User: How can a binder grip a site where a strand's backbone and a few nonpolar side chains lie among charged residues? The target is a histidine phosphatase family protein from Luteipulveratus.

Target sequence: MTADVLIIQHAEKCAESGDPDLTERGCQQADALAERLVSARPVLLLTSPRLRAVRTADVIGAATGLDATVVDELRERSSWPGPDELPEEEFLSDWRQSCRDRAFRPRIGDSSLATAERMIRVMRSAARRAEHGPAVLVTHSGATVDLLRDLVGDRQLEHRYPGAVESGLPGTAVTHVAVTPTDDVRVVSIGDVGHLTEALVSGHLPDEVAIGRLP

Starting minibinder: MRVFVNVAYDENSGDWYAKAILYDDGDPDNILNLNLPFKADMSVDELAEKFIEKIKDFKDIKIDEEKVRKKLKKGLKEAIKEVKKELKRKKR

In silico complex, binder last:
Amino acid sequence: MTADVLIIQHAEKCAESGDPDLTERGCQQADALAERLVSARPVLLLTSPRLRAVRTADVIGAATGLDATVVDELRERSSWPGPDELPEEEFLSDWRQSCRDRAFRPRIGDSSLATAERMIRVMRSAARRAEHGPAVLVTHSGATVDLLRDLVGDRQLEHRYPGAVESGLPGTAVTHVAVTPTDDVRVVSIGDVGHLTEALVSGHLPDEVAIGRLP
Amino acid sequence: MRVFVNVAYDENSGDWYAKAILYDDGDPDNILNLNLPFKADMSVDELAEKFIEKIKDFKDIKIDEEKVRKKLKKGLKEAIKEVKKELKRKKR
């Protein structure tokens, strides 16, 4: 039986380094997402270990009655550890290089190719576990983009969602795939934010946060 | 409908792997990523038919089977030829 997998960009996080919590807008995004997901009647909820993903998953879990399970493979391609471990500009340089060259291994984190490999494994595993309802995976923009680069190719991804490779997906964006028992995939939609009001999608962020908001 | 085919060969297992990405410019949201392991004795015609069967597993996807079959055969033939050419270079 074909299984639906809903791959979620975590809600908007605060700008601080480390593992910051959600912004007020992020909480509103998560609430709207959870309301949408109740009607989908999901049967499995998995999350990245990062606080921003766990918080998003907690809101979903409260609304749907599901317990979120932490899955390390849902982690971001690379998360900025802070200026003492890697200067911001060097982290961003590595991030941009990962966008240009999928095999490039950043100083912190995984290559785009390695990220896609683990995301494919989780997607397939979740699909096999999801019976009579969708699986929900709360993850990150980079990891989702890396998966999509593998599923549809760079040219089609840019055509369908311009700028996704460089700029990612918005908070609580839903990417919907259908996975067959033989691991064939239909990409149904990419980065859908139909549950958000325009203000929650296009809300103003401080210039430094909007431009340099680090994963 | 556009069809892109990629083929790889695993020297350790002796297995071939084909991937087909399919989409319609008029409906770019419905992109298929299809995967098919195969053995060297399977013909391009047989491979194309197996990909057609996989597409039919998606009940709400409608295709011109004859056009898609032709594109699959062309893509498979070209991709397999390229892998075989690369394998011969490695033996040198």

Reply: It has to pair backbone hydrogen bonds and cover nonpolar surface while accommodating those charges. Every structure and outcome here is predicted, with no binding measurements involved. Each candidate makes swaps in the parent sequence, the best binder so far.

User: What about asparagine 33 to lysine with phenylalanine 58 to leucine?

Reply: This candidate ranks far lower, with no reliable binding geometry. In the parent sequence, Asn33 hydrogen-bonds to the backbones of target Leu151 and Val185, while Phe58 rests against target Thr180, Asp184 and Arg186. Either swap could be responsible.

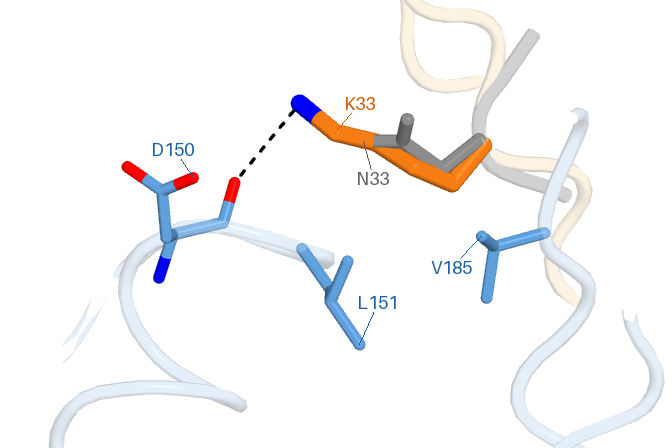
Asparagine 33 to lysine near target Asp150, Leu151 and Val185, with the old side chain gray, the new orange and target residues blue. The close-ups each come from a single predicted structure, whose polar contacts are dashed; the text counts only contacts that most of the models share.

User: Aspartate 29 to glutamate with phenylalanine 58 to lysine?

Reply: These loop swaps are computed to be strongly unfavorable, and the binder's placement becomes uncertain. They put at risk Asp29's salt bridge to target Arg160 and Phe58's broad aromatic contact.

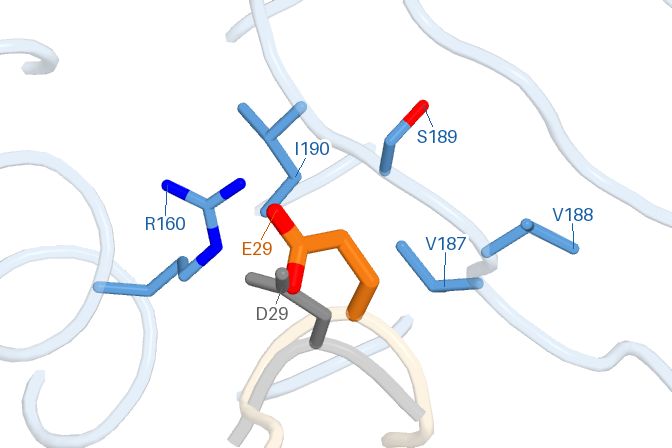
Aspartate 29 to glutamate, overlaid on the earlier pose, near target Arg160 and Val187.

User: Isoleucine 21 to glutamate alone?

Reply: It is predicted to diminish binding greatly, leaving no dependable model of the complex. Ile21, on the binder's second strand, lies against target Val152. A charge beside that nonpolar side chain is probably costly to bury.

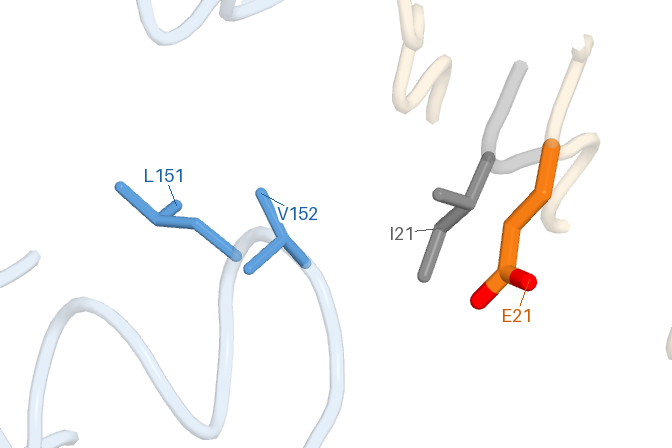
Isoleucine 21 to glutamate beside target Leu151 and Val152.

User: Leucine 32 to proline with lysine 54 to glutamate?

Reply: The pair is far inferior by the score, and its docking is unresolved. Binder Leu32 normally meets target Arg186, while Lys54, on the first helix, hydrogen-bonds to target Thr182 and forms a salt bridge with Asp184. Proline may distort the binder's third strand, and glutamate may repel Asp184.

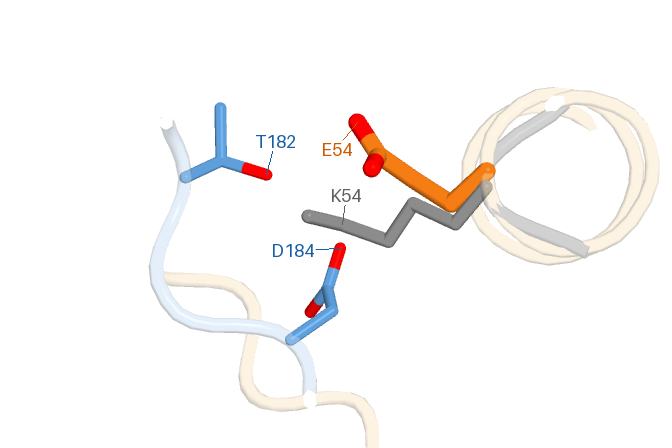
Lysine 54 to glutamate, overlaid on the earlier pose, near target Thr182 and Asp184.

User: Isoleucine 21 to threonine with leucine 34 to aspartate?

Reply: This ranks much lower, without a trustworthy pose. Threonine offers target Val152 less nonpolar surface, and aspartate puts a like charge where Leu34 touches target Asp184. Either might contribute.

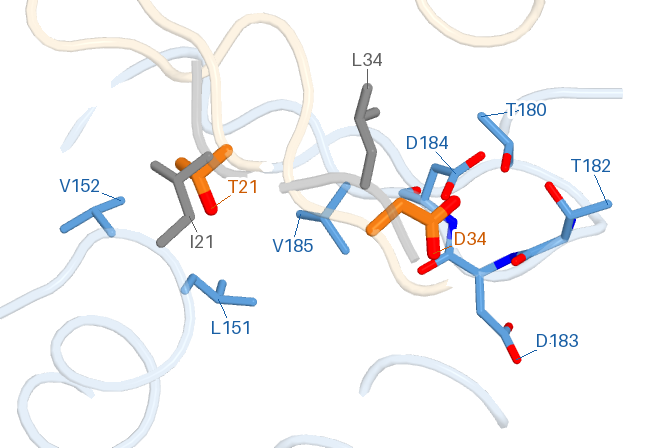
Isoleucine 21 to threonine and leucine 34 to aspartate, overlaid on the earlier pose, near target Val152 and Asp184.

User: Tyrosine 23 to phenylalanine with isoleucine 31 to tyrosine?

Reply: Together they are predicted to destabilize the complex severely, and no clear arrangement emerges. Tyr23 hydrogen-bonds to target Gln156, and phenylalanine lacks its hydroxyl. Ile31 pairs with the backbone of target Val187 and nestles against Val152, where tyrosine may be too bulky.

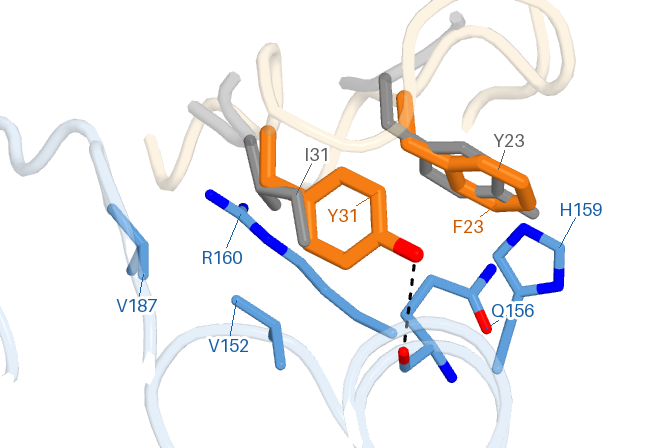
Isoleucine 31 to tyrosine and tyrosine 23 to phenylalanine near target Val152, Gln156 and Val187.

User: Tyrosine 23 to phenylalanine again, with asparagine 33 to glutamate?

Reply: The candidate is far inferior by the score and cannot be placed reliably. Glutamate's side chain cannot replace Asn33's as a hydrogen-bond donor to the backbone of target Leu151, though the missing hydroxyl may also matter.

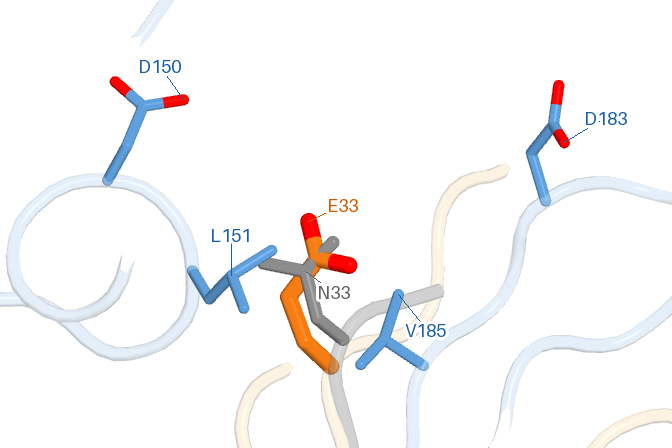
Asparagine 33 to glutamate near target Asp150, Leu151 and Val185.

User: Asparagine 30 to tryptophan with isoleucine 61 to tryptophan?

Reply: It ranks about level, so the parent sequence stays. Binder position 30 trades a hydrogen bond to target Arg186 for packing, while position 61 loses its faint contact there. Binder Asp29 gains a backbone hydrogen bond to target Arg160. These changes may offset one another.

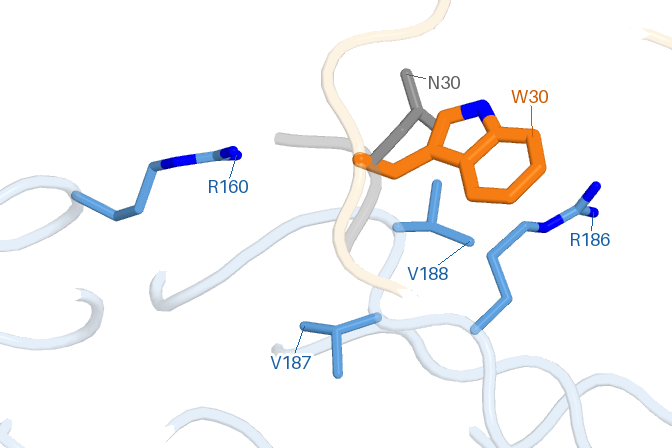
Asparagine 30 to tryptophan near target Arg160 and Arg186.

User: Phenylalanine 4 to histidine with valine 68 to threonine?

Reply: This ranks higher and becomes the parent sequence. Neither position, on the binder's first strand and second helix respectively, touches the target consistently before or after, so contacts do not explain the gain.

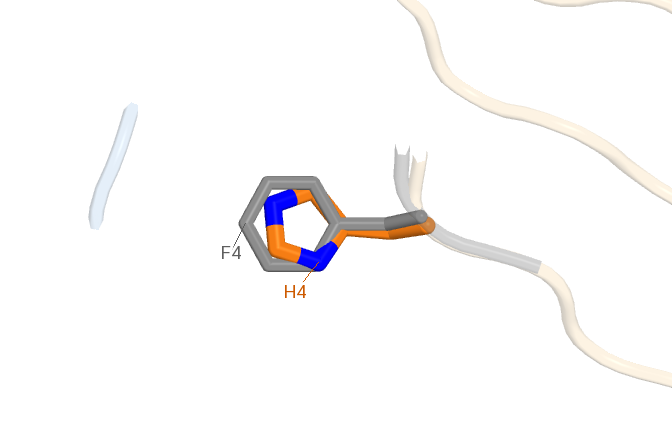
Phenylalanine 4 to histidine, with no target residue close enough to draw.

User: Asparagine 30 to valine?

Reply: The swap is predicted to boost binding and is kept. The hydrogen bond to target Arg186 disappears and Val30 only grazes target Arg160, but binder Ile61 now settles against Arg186. Valine's preference for strands may also help.

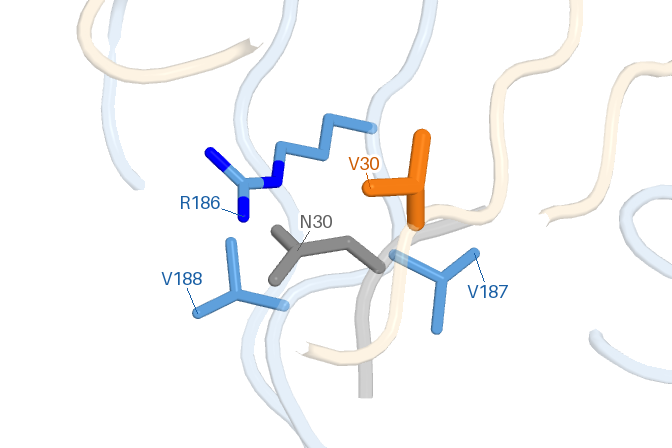
Asparagine 30 to valine near target Arg186, Val187 and Val188.

User: Aspartate 29 to glutamate with isoleucine 61 to proline?

Reply: This combination is computed to be highly unfavorable. Glu29 retains the salt bridge to target Arg160, whereas Pro61 loses the contact with target Arg186. That suggests proline is the problem, though neither swap is tested alone.

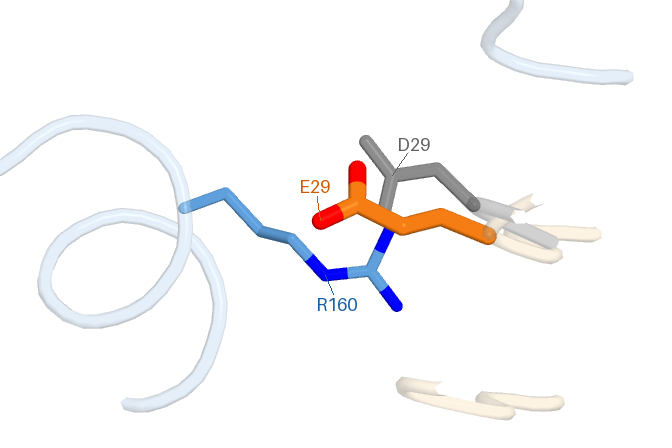
Aspartate 29 to glutamate beside target Arg160.

User: Asparagine 33 to glycine?

Reply: It ranks far lower. Backbone pairing with target Val185 survives, but the hydrogen bond and packing with target Leu151 vanish. This single swap points to the value of Asn33's side chain, although glycine may also loosen the strand.

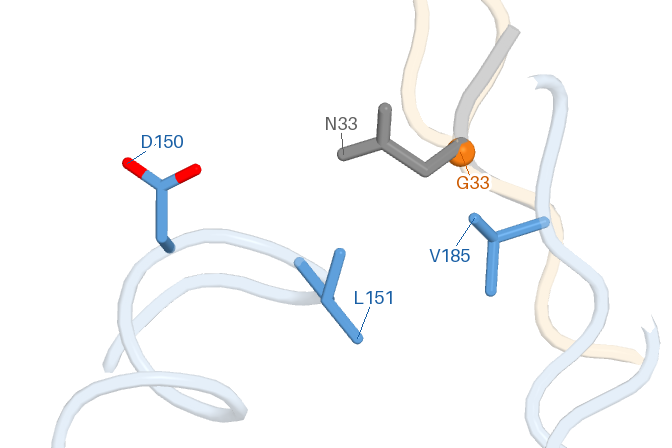
Asparagine 33 to glycine near target Asp150, Leu151 and Val185.

User: Aspartate 29 to proline with proline 37 to glutamate?

Reply: The candidate is superior by the score, and both swaps carry forward. Pro29 only brushes target Arg160 and Arg186, whose salt bridges to binder Asp29 and Asp60 are gone. Glu37 makes no lasting contact, while binder Phe58 gains one with target Thr2. Those bridges appear dispensable, but the contacts do not clearly explain the improvement.

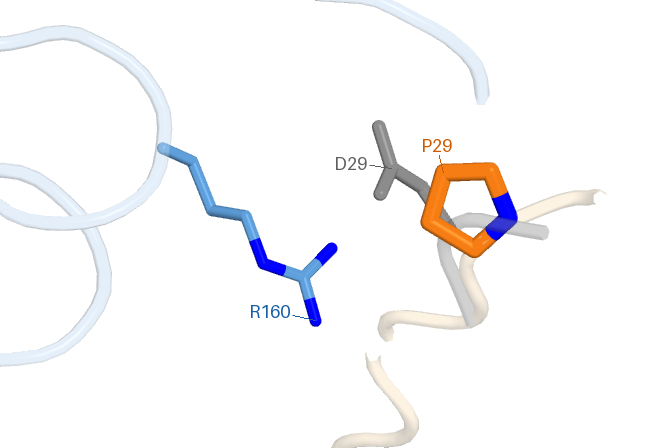
Aspartate 29 to proline beside target Arg160.

User: Valine 30 to aspartate with isoleucine 61 to aspartate?

Reply: These are predicted to diminish binding sharply. Asp30 reaches target Arg186 without forming a salt bridge, and position 61 loses its hold there. Binder Asp25 also loses a hydrogen bond to target His159. Acidic side chains seem a poor substitute for nonpolar ones here, even near arginine.

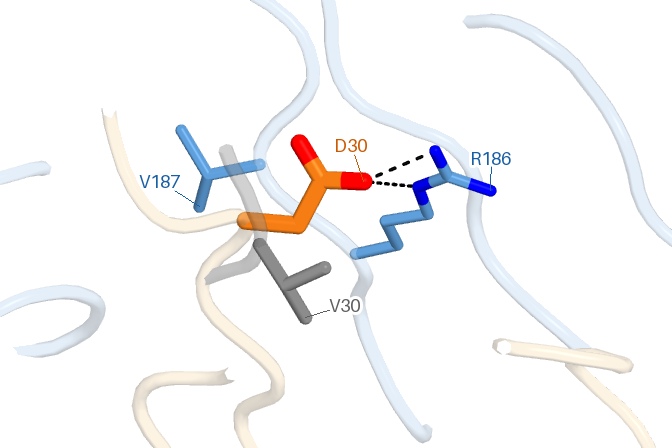
Valine 30 to aspartate near target Arg186 and Val187.

User: Isoleucine 21 to asparagine?

Reply: This is predicted to stabilize the complex and is retained. Packing against target Val152 gives way to a hydrogen bond with the backbone of target Leu151, and binder Pro29's backbone gains one to target Arg186. A neutral amide can donate where glutamate cannot, which may explain their different outcomes, though the parent sequences also differ.

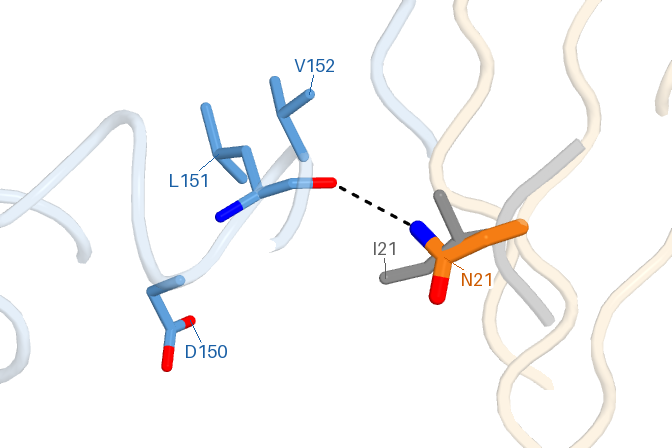
Isoleucine 21 to asparagine near target Asp150, Leu151 and Val152.

User: Which design is best overall?

Reply: That last candidate, which ranks far higher than the start and has a confidently modelled interface. It carries His4, Asn21, Pro29, Val30, Glu37 and Thr68.

Final sequence: MRVHVNVAYDENSGDWYAKANLYDDGDPPVILNLNLEFKADMSVDELAEKFIEKIKDFKDIKIDEEKTRKKLKKGLKEAIKEVKKELKRKKR

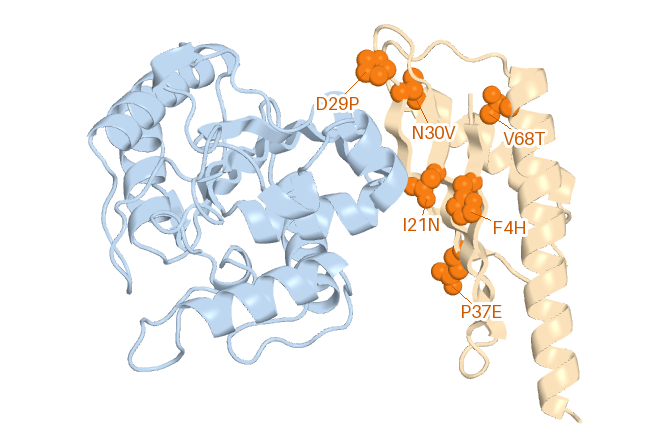
The final complex, with the target pale blue, the binder pale orange and side chains that differ from the start as orange spheres.

User: What does this target want from a binder?

Reply: The predictions favor a strand whose Ile31 and Asn33 pair with the backbones of target Val187 and Val185, with neutral amides at binder positions 21, 33 and 35 bonding to the backbones of target Leu151 and Asp183. They favor nonpolar side chains around that strand: Ile31 against target Val152, Leu34 against target Asp184, and Leu32, Phe58 and Ile61 against target Arg186. Binder Lys54 complements the charge of target Asp184, and Tyr23's ring covers target Gln156.

They disfavor glutamate at binder position 21 and glycine at 33. Less certainly, because the swaps come in pairs, they argue against acids at 30, 34, 54 or 61, charges at 33, proline at 32 or 61, a bulky ring at 31, and losing Phe58 or Tyr23's hydroxyl.